Q: The target is a CARD domain-containing protein from Cyprinoidei, possibly just one domain of it: MQSTNSEYGTPYLTNLKHLLFQSETEFVNTHRDKLIERVSSVMAIADSLKSKDMINGEMYSKVHAAEPREEKMRLLLDALDSGGAAVKAEFCRLLKEKERYLVNELGPHL

The starting binder is a 119-residue nanobody: QVQLQESGGGLVQAGGSLRLSCAASERISGTVSMGWYRQAPGKEREFVATIYIDGDTYYADSVKGRFTISRDNAKNTVYLQMNSLKPEDTAVYYCAALVRRGDSYVAYWGQGTQVTVSS

The two are predicted to dock like this:
């Protein structure tokens, strides 16, 4: 009978959720305007998310078709919001790979 | 719901090897990646390795070249081969699956397996 106790007191599940995606979500939310302004690798990031089935085809097509680059990034951020914290975490990983200098400037954590 | 079960943890001497397994209770439609995270006492959980649906792999810098992630789709199982183990690798290792559900993504987590590397 699990309905009475272990779910509420399970430190494992609480720690996982609290720690794992919080900083990435905060980074994306805090720096939204700077990301829109400064990220140059927008399509490289979107392409990788698409190959991993982490952005749906409709949203990818909108990002691909949009101009200028800032609008592409805006749409990509909208797709991240729809995907939630796990997709934002993957975005941050890709950002560290492709935009290391920007990441170092904006966030000591990542 | 889906259950992930880790196994293969234990006590090992520095320089040794262990192979962790993570078996899913059933095939998980919509899985986009499976991976490993670890948490040492008093530290935040950190990423170790992931294998994506497209076959791509990614490793934390601290384990690159020593650890290898792989997948056996027939068994719904992901493996972490850990070689050249160091005391700093001591942690509870957690398996995670990232699964697409509609327009969003959900992470499923195992309960963890202890790895202890002695000097």
């Amino acid at each position: 009978m699990q309905s009475t106790n272990s779910e509420y007191g399970t430190p494992y599940l609480t720690n996982l959720k609290h720690l794992l995606f919080q900083s990435e979500t905060e980074f994306v939310n805090t720096h939204r305007d700077k990301l829109i302004e400064r990220v140059s690798s927008v399509m490289a990031i979107a392409d990788s998310l698409k190959s991993k089935d982490m952005i749906n085809g409709e949203m990818y097509s909108k990002v691909h078709a949009a101009e200028p680059r800032e609008e592409k990034m805006r749409l990509l951020l909208d797709a991240l919001d729809s995907g939630g914290a796990a997709v934002k975490a993957e975005f941050c990983r890709l950002l560290k790979e492709k935009e290391r200098y920007l990441v170092n400037e904006l966030g000591p954590h990542l | 719901q889906v259950q992930l079960q880790e196994s293969g943890g234990g006590l090992v001497q520095a320089g040794g090897s262990l192979r962790l397994s993570c078996a899913a209770s059933e095939r998980i439609s919509g899985t986009v990646s499976m991976g490993w995270y670890r948490q040492a006492p008093g530290k935040e959980r950190e990423f170790v390795a992931t294998i994506y649906i497209d076959g791509d792999t990614y490793y934390a810098d601290s384990v690159k070249g020593r650890f290898t992630i792989s997948r056996d789709n027939a068994k719904n199982t992901v493996y972490l081969q850990m070689n050249s183990l160091k005391p700093e690798d001591t942690a509870v290792y957690y398996c995670a699956a990232l699964v697409r559900r509609g327009d969003s993504y959900v992470a499923y987590w195992g309960q963890g397996t202890q790895v202890t590397v002695s000097s």

How does it sit on the target?

A: Every structure and binding outcome here is a computed prediction, not a measurement. Numbering runs sequentially along each chain, with no antibody scheme.

In the binder's CDR2, Y52, I53, D54 and D56 gather around target K52, while Y58 lies against target R93. V32 in CDR1, with L98, R100 and Y105 in CDR3, covers a patch including target D53, M54, A86 and V87. Framework residues Y37, R45 and W109 meet the target's Y12, L16 and L20. Each variant is compared with the template, the best design so far.

Q: Does binding survive the binder substitution Y52F intact?

A: No, it is predicted to weaken sharply. The CDR2 tyrosine touches target K52, M54 and E90 and hydrogen-bonds to E90 and R93. The variant cannot be placed reliably, but phenylalanine lacks only the hydroxyl, so those bonds probably matter.

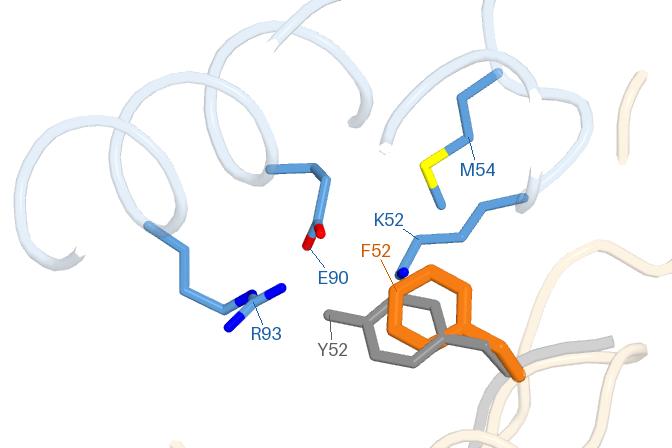
Y52F is overlaid on the template's pose near target K52, M54, E90 and R93, with the old side chain gray, the new one orange and target residues blue. The close-ups each come from a single predicted structure, whose polar contacts are dashed; a bond that most other predictions lack is treated as absent in the text.

Q: Does Y58Q reduce the binder's affinity for the target?

A: Yes, predicted affinity drops steeply. Y58 in CDR2 rests against target R93, and an aromatic face suits arginine's flat, charged end. No dependable pose emerges with glutamine, which may be unable to replace that surface.

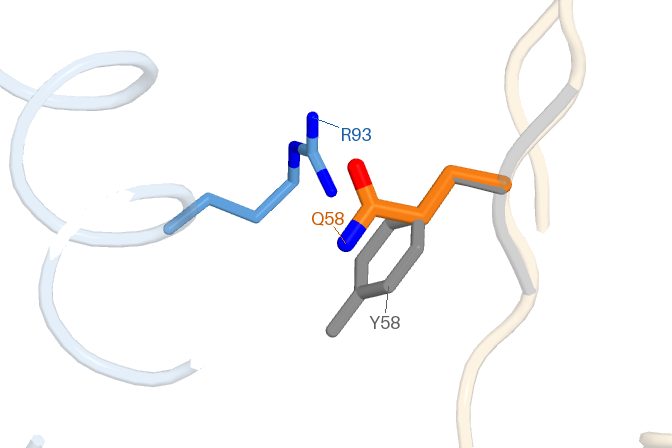
Y58Q is overlaid on the template's pose beside target R93.

Q: Tell me whether R100E affects how the binder binds.

A: It seems to: modelled binding is far weaker. R100 in CDR3 forms a salt bridge with target D53 and touches N56. The glutamate's position is uncertain, but reversing the charge plausibly turns attraction to D53 into repulsion.

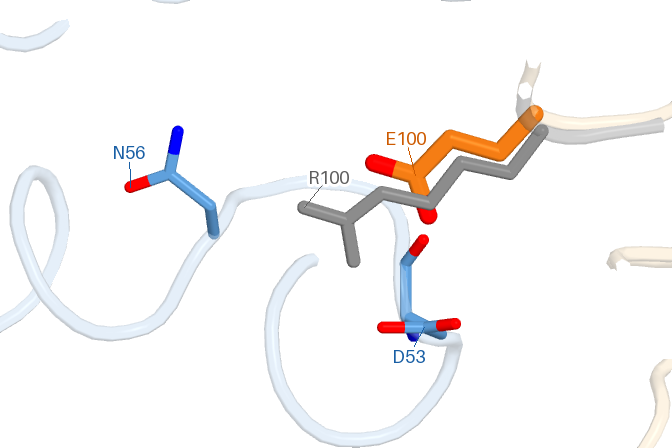
R100E is overlaid on the template's pose near target D53 and N56.

Q: Does binding hold up under L98V?

A: No, it is predicted to weaken. L98 in CDR3 sits against target A86. Valine is also hydrophobic but shorter, so it may not reach, though the variant's pose is too uncertain to confirm this.

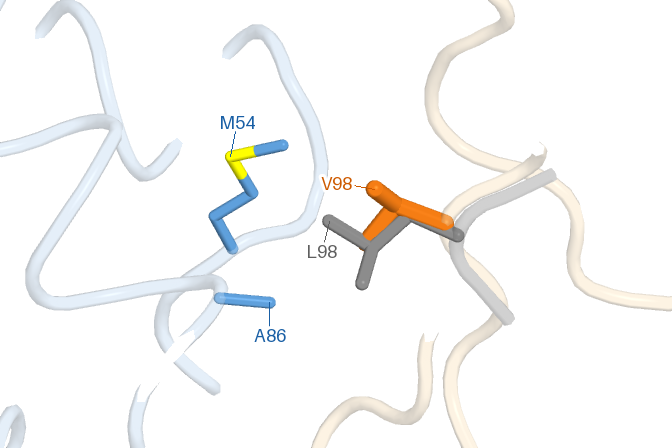
L98V is shown with target M54 and A86.

Q: Does D103Q lower affinity?

A: No, computed affinity increases. D103 in CDR3 only grazes target N56, S82 and G83, whereas glutamine hydrogen-bonds to N56. That bond may explain the gain, perhaps helped by removing a negative charge. Elsewhere, binder D54 gains packing against target K52, and binder Y52 loses it against target M54. This variant becomes the template.

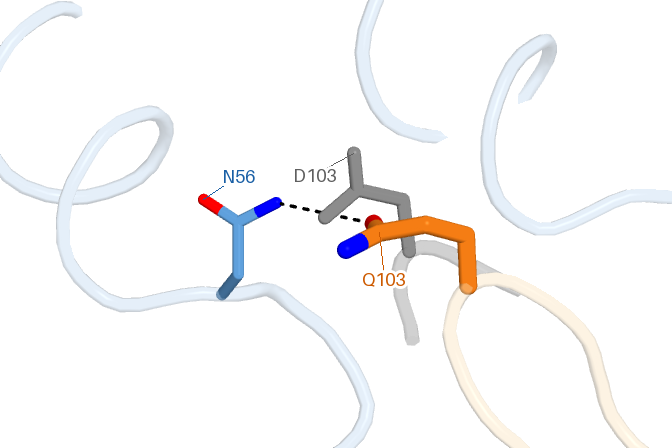
D103Q is shown with target N56.

Q: Tell me whether Y108D affects binding.

A: It seems to: predicted binding improves. Y108 in CDR3 merely brushes target L13, and aspartate makes no lasting contact with the target, so the contacts do not explain the gain. Y108D joins D103Q in the template.

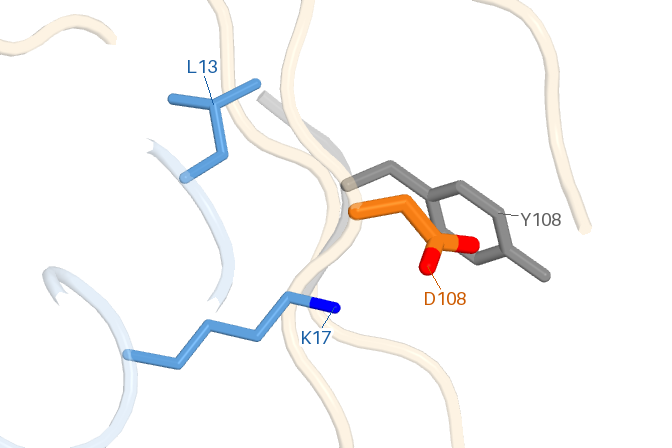
Y108D is shown with target L13 and K17.

Q: Does binding survive I53R intact?

A: No, it is expected to weaken greatly. I53 in CDR2 lies against target K52, whose long hydrocarbon stem suits a nonpolar neighbor. The variant has no trustworthy pose, but arginine would bring a positive charge near that lysine and may repel it.

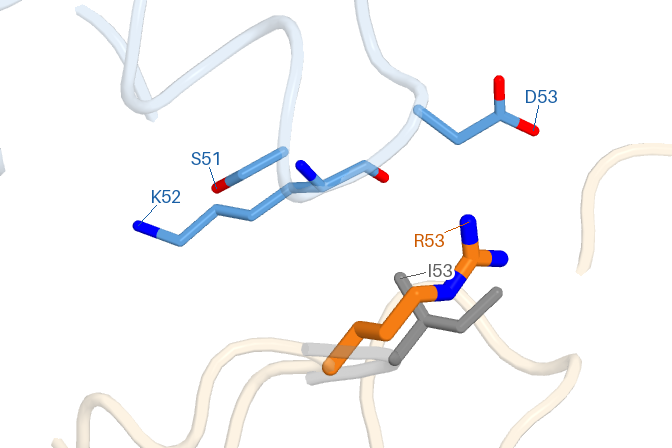
I53R is shown with target S51, K52 and D53.

Q: Does Y58L reduce affinity?

A: Yes, by a large margin in the prediction. Tyrosine's contact with target R93 is again at stake, and the leucine variant cannot be positioned with confidence. Since both polar glutamine and hydrophobic leucine fall short, this position probably depends on the ring or on tyrosine's reach.

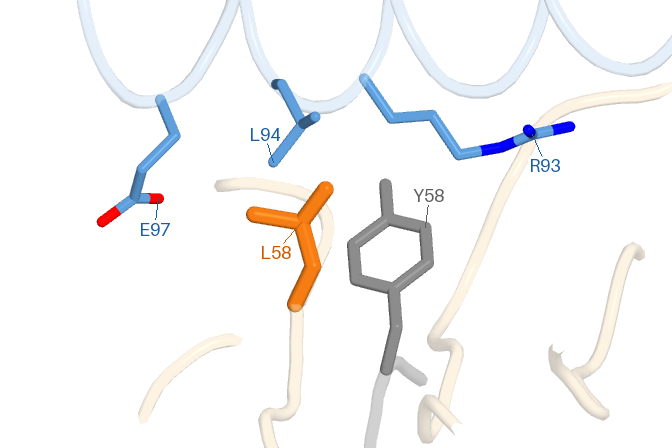
Y58L is shown with target R93, L94 and E97.

Q: Tell me whether V32I and D54G together affect binding.

A: They seem to: computed binding is much weaker. V32 in CDR1 touches target D53 and M54. D54 in CDR2 hydrogen-bonds to target S51 and forms a salt bridge with K52. Glycine removes that side chain, and isoleucine may crowd its site, but the pose is unresolved and neither substitution can be blamed alone.

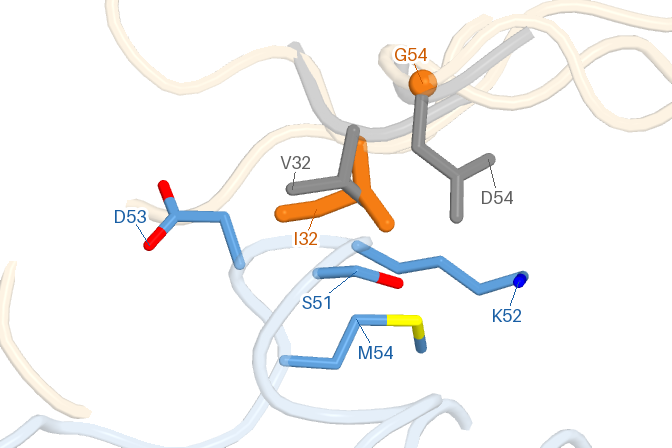
V32I and D54G are overlaid on the template's pose near target S51, K52, D53 and M54.

Q: Does binding come through Y105L intact?

A: No, it is predicted to weaken. Y105 in CDR3 contacts target M54, G83 and V87 and hydrogen-bonds to the backbone of D53. Leucine packs against target M54, A86 and V87, and binder Y52 regains its contact with M54. That apparently does not make up for losing the ring and the hydrogen bond.

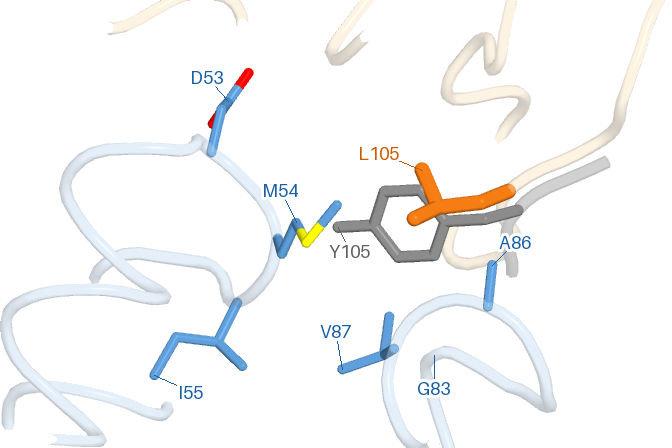
Y105L is shown with target D53, M54, I55, G83, A86 and V87.

Q: Does R100D combined with Y105F reduce affinity?

A: Yes, modelled affinity falls sharply. Both original CDR3 residues engage target D53, R100 through a salt bridge and Y105 through a hydrogen bond to its backbone. Neither replacement can supply the same interaction, and no reliable pose emerges. Charge reversal is a plausible cause, given R100E, but this pair does not isolate it.

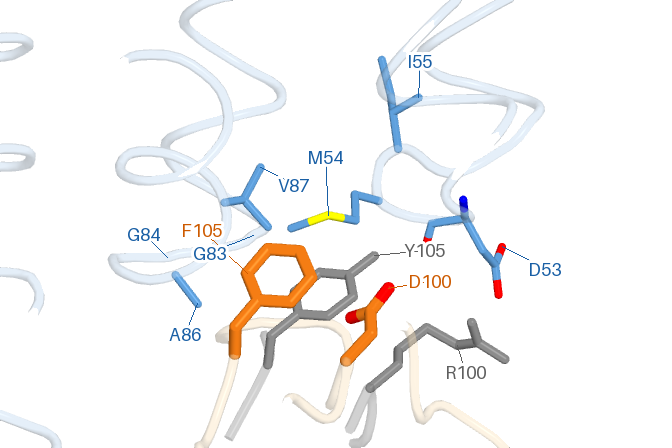
R100D and Y105F are overlaid on the template's pose near target residues including D53, M54, A86 and V87.

Q: Tell me whether V106T affects binding.

A: It doesn't appear to: predicted binding is about the same. V106 in CDR3 hardly reaches target K17, and the similarly sized threonine has no consistent target contact, so little seems to be at stake. The template keeps valine.

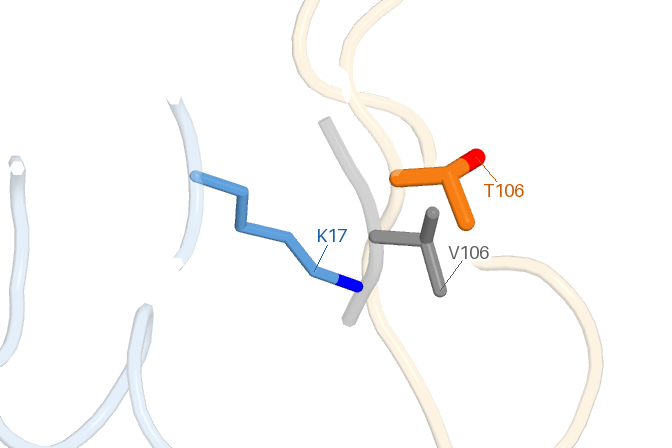
V106T is shown with target K17.

Q: Does binding survive Y105H intact?

A: No, it is predicted to weaken greatly. Histidine keeps the contact with target V87 but loses those with M54 and G83, along with the bond to the D53 backbone, although binder Y52 again picks up target M54. The smaller, more polar ring seems to suit this largely nonpolar patch even less than leucine does.

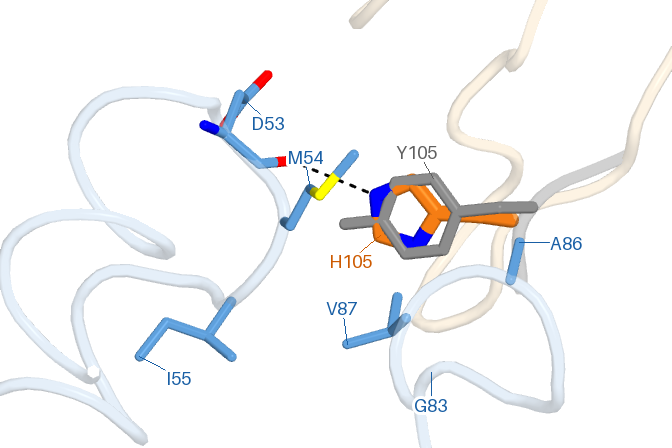
Y105H is shown with target D53, M54, I55, G83, A86 and V87.

Q: Do D54A and D56P together lower affinity?

A: Yes, computed affinity is far lower. Both CDR2 aspartates form salt bridges with target K52, and D54 also bonds to target S51. The variant's placement is unclear. It lacks both charges, and proline may distort the loop, but these effects cannot be separated.

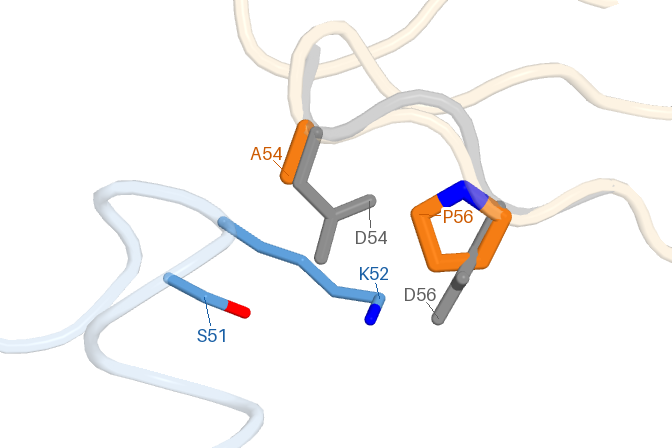
D54A and D56P are overlaid on the template's pose near target S51 and K52.

Q: Tell me whether Y105F with A107V affects binding.

A: It seems to: predicted binding improves greatly. In CDR3, F105 gives up tyrosine's bond to target D53 and its contact with G83, and lies against M54, A86 and V87. Where A107 has a backbone hydrogen bond to target K17, V107 packs against L20 and F21. Better coverage of these two hydrophobic patches is a likely reason, though neither substitution appears alone, so the credit belongs to the pair. Both enter the template.

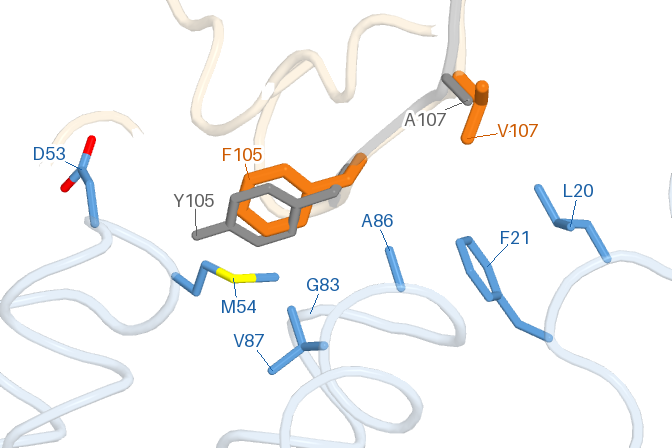
Y105F and A107V are shown with target L20, F21, D53, M54, G83, A86 and V87.

Q: Does D54E reduce affinity?

A: Yes, a large decrease is predicted. D54 fits against target S51 and K52 with a hydrogen bond and a salt bridge. Glutamate keeps the charge but is one carbon longer, and the variant has no convincing pose. This CDR2 position probably depends on length as well as charge.

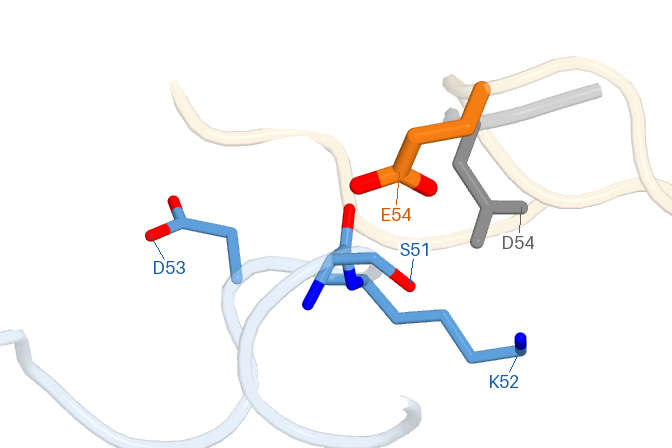
D54E is shown with target S51, K52 and D53.

Q: Which design comes out best overall?

A: The one carrying D103Q, Y105F, A107V and Y108D, which has a confidently modelled interface and is predicted to bind far better than the start: QVQLQESGGGLVQAGGSLRLSCAASERISGTVSMGWYRQAPGKEREFVATIYIDGDTYYADSVKGRFTISRDNAKNTVYLQMNSLKPEDTAVYYCAALVRRGQSFVVDWGQGTQVTVSS

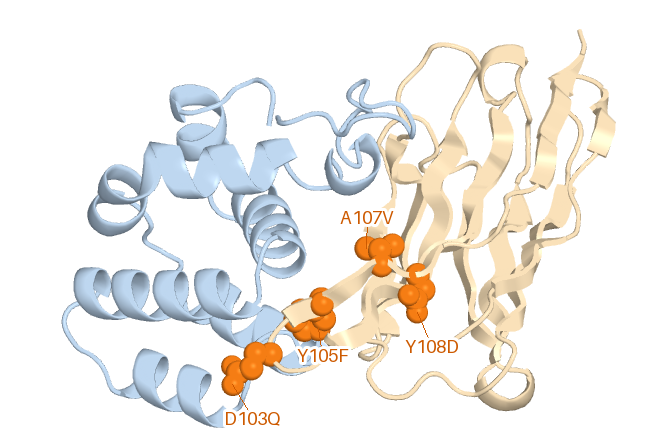
The whole final complex shows the target in pale blue and the binder in pale orange, with side chains that differ from the start as orange spheres.

Q: What does this target want from a binder?

A: The predictions favor a closely matched CDR2. That means tyrosine at 52, with its hydroxyl available to target E90 and R93, and tyrosine at 58 against R93. Around target K52, they favor nonpolar I53 and the short acid D54. Binder D56 adds salt bridges and V32 adds packing, though neither is varied alone.

In CDR3, they favor positive R100 facing target D53, glutamine at 103, and leucine's reach at 98. The hydrophobic pair F105 and V107 covers target M54, A86 and V87 on one side and L20 and F21 on the other, with framework Y37 and W109 also meeting L20. Aspartate is favored over tyrosine at binder position 108 for no evident reason, and 106 tolerates threonine.

They argue against an acid at binder position 100, arginine at 53, a longer acid at 54, and leucine or histidine at 105, and against giving up either the hydroxyl at 52 or the ring at 58.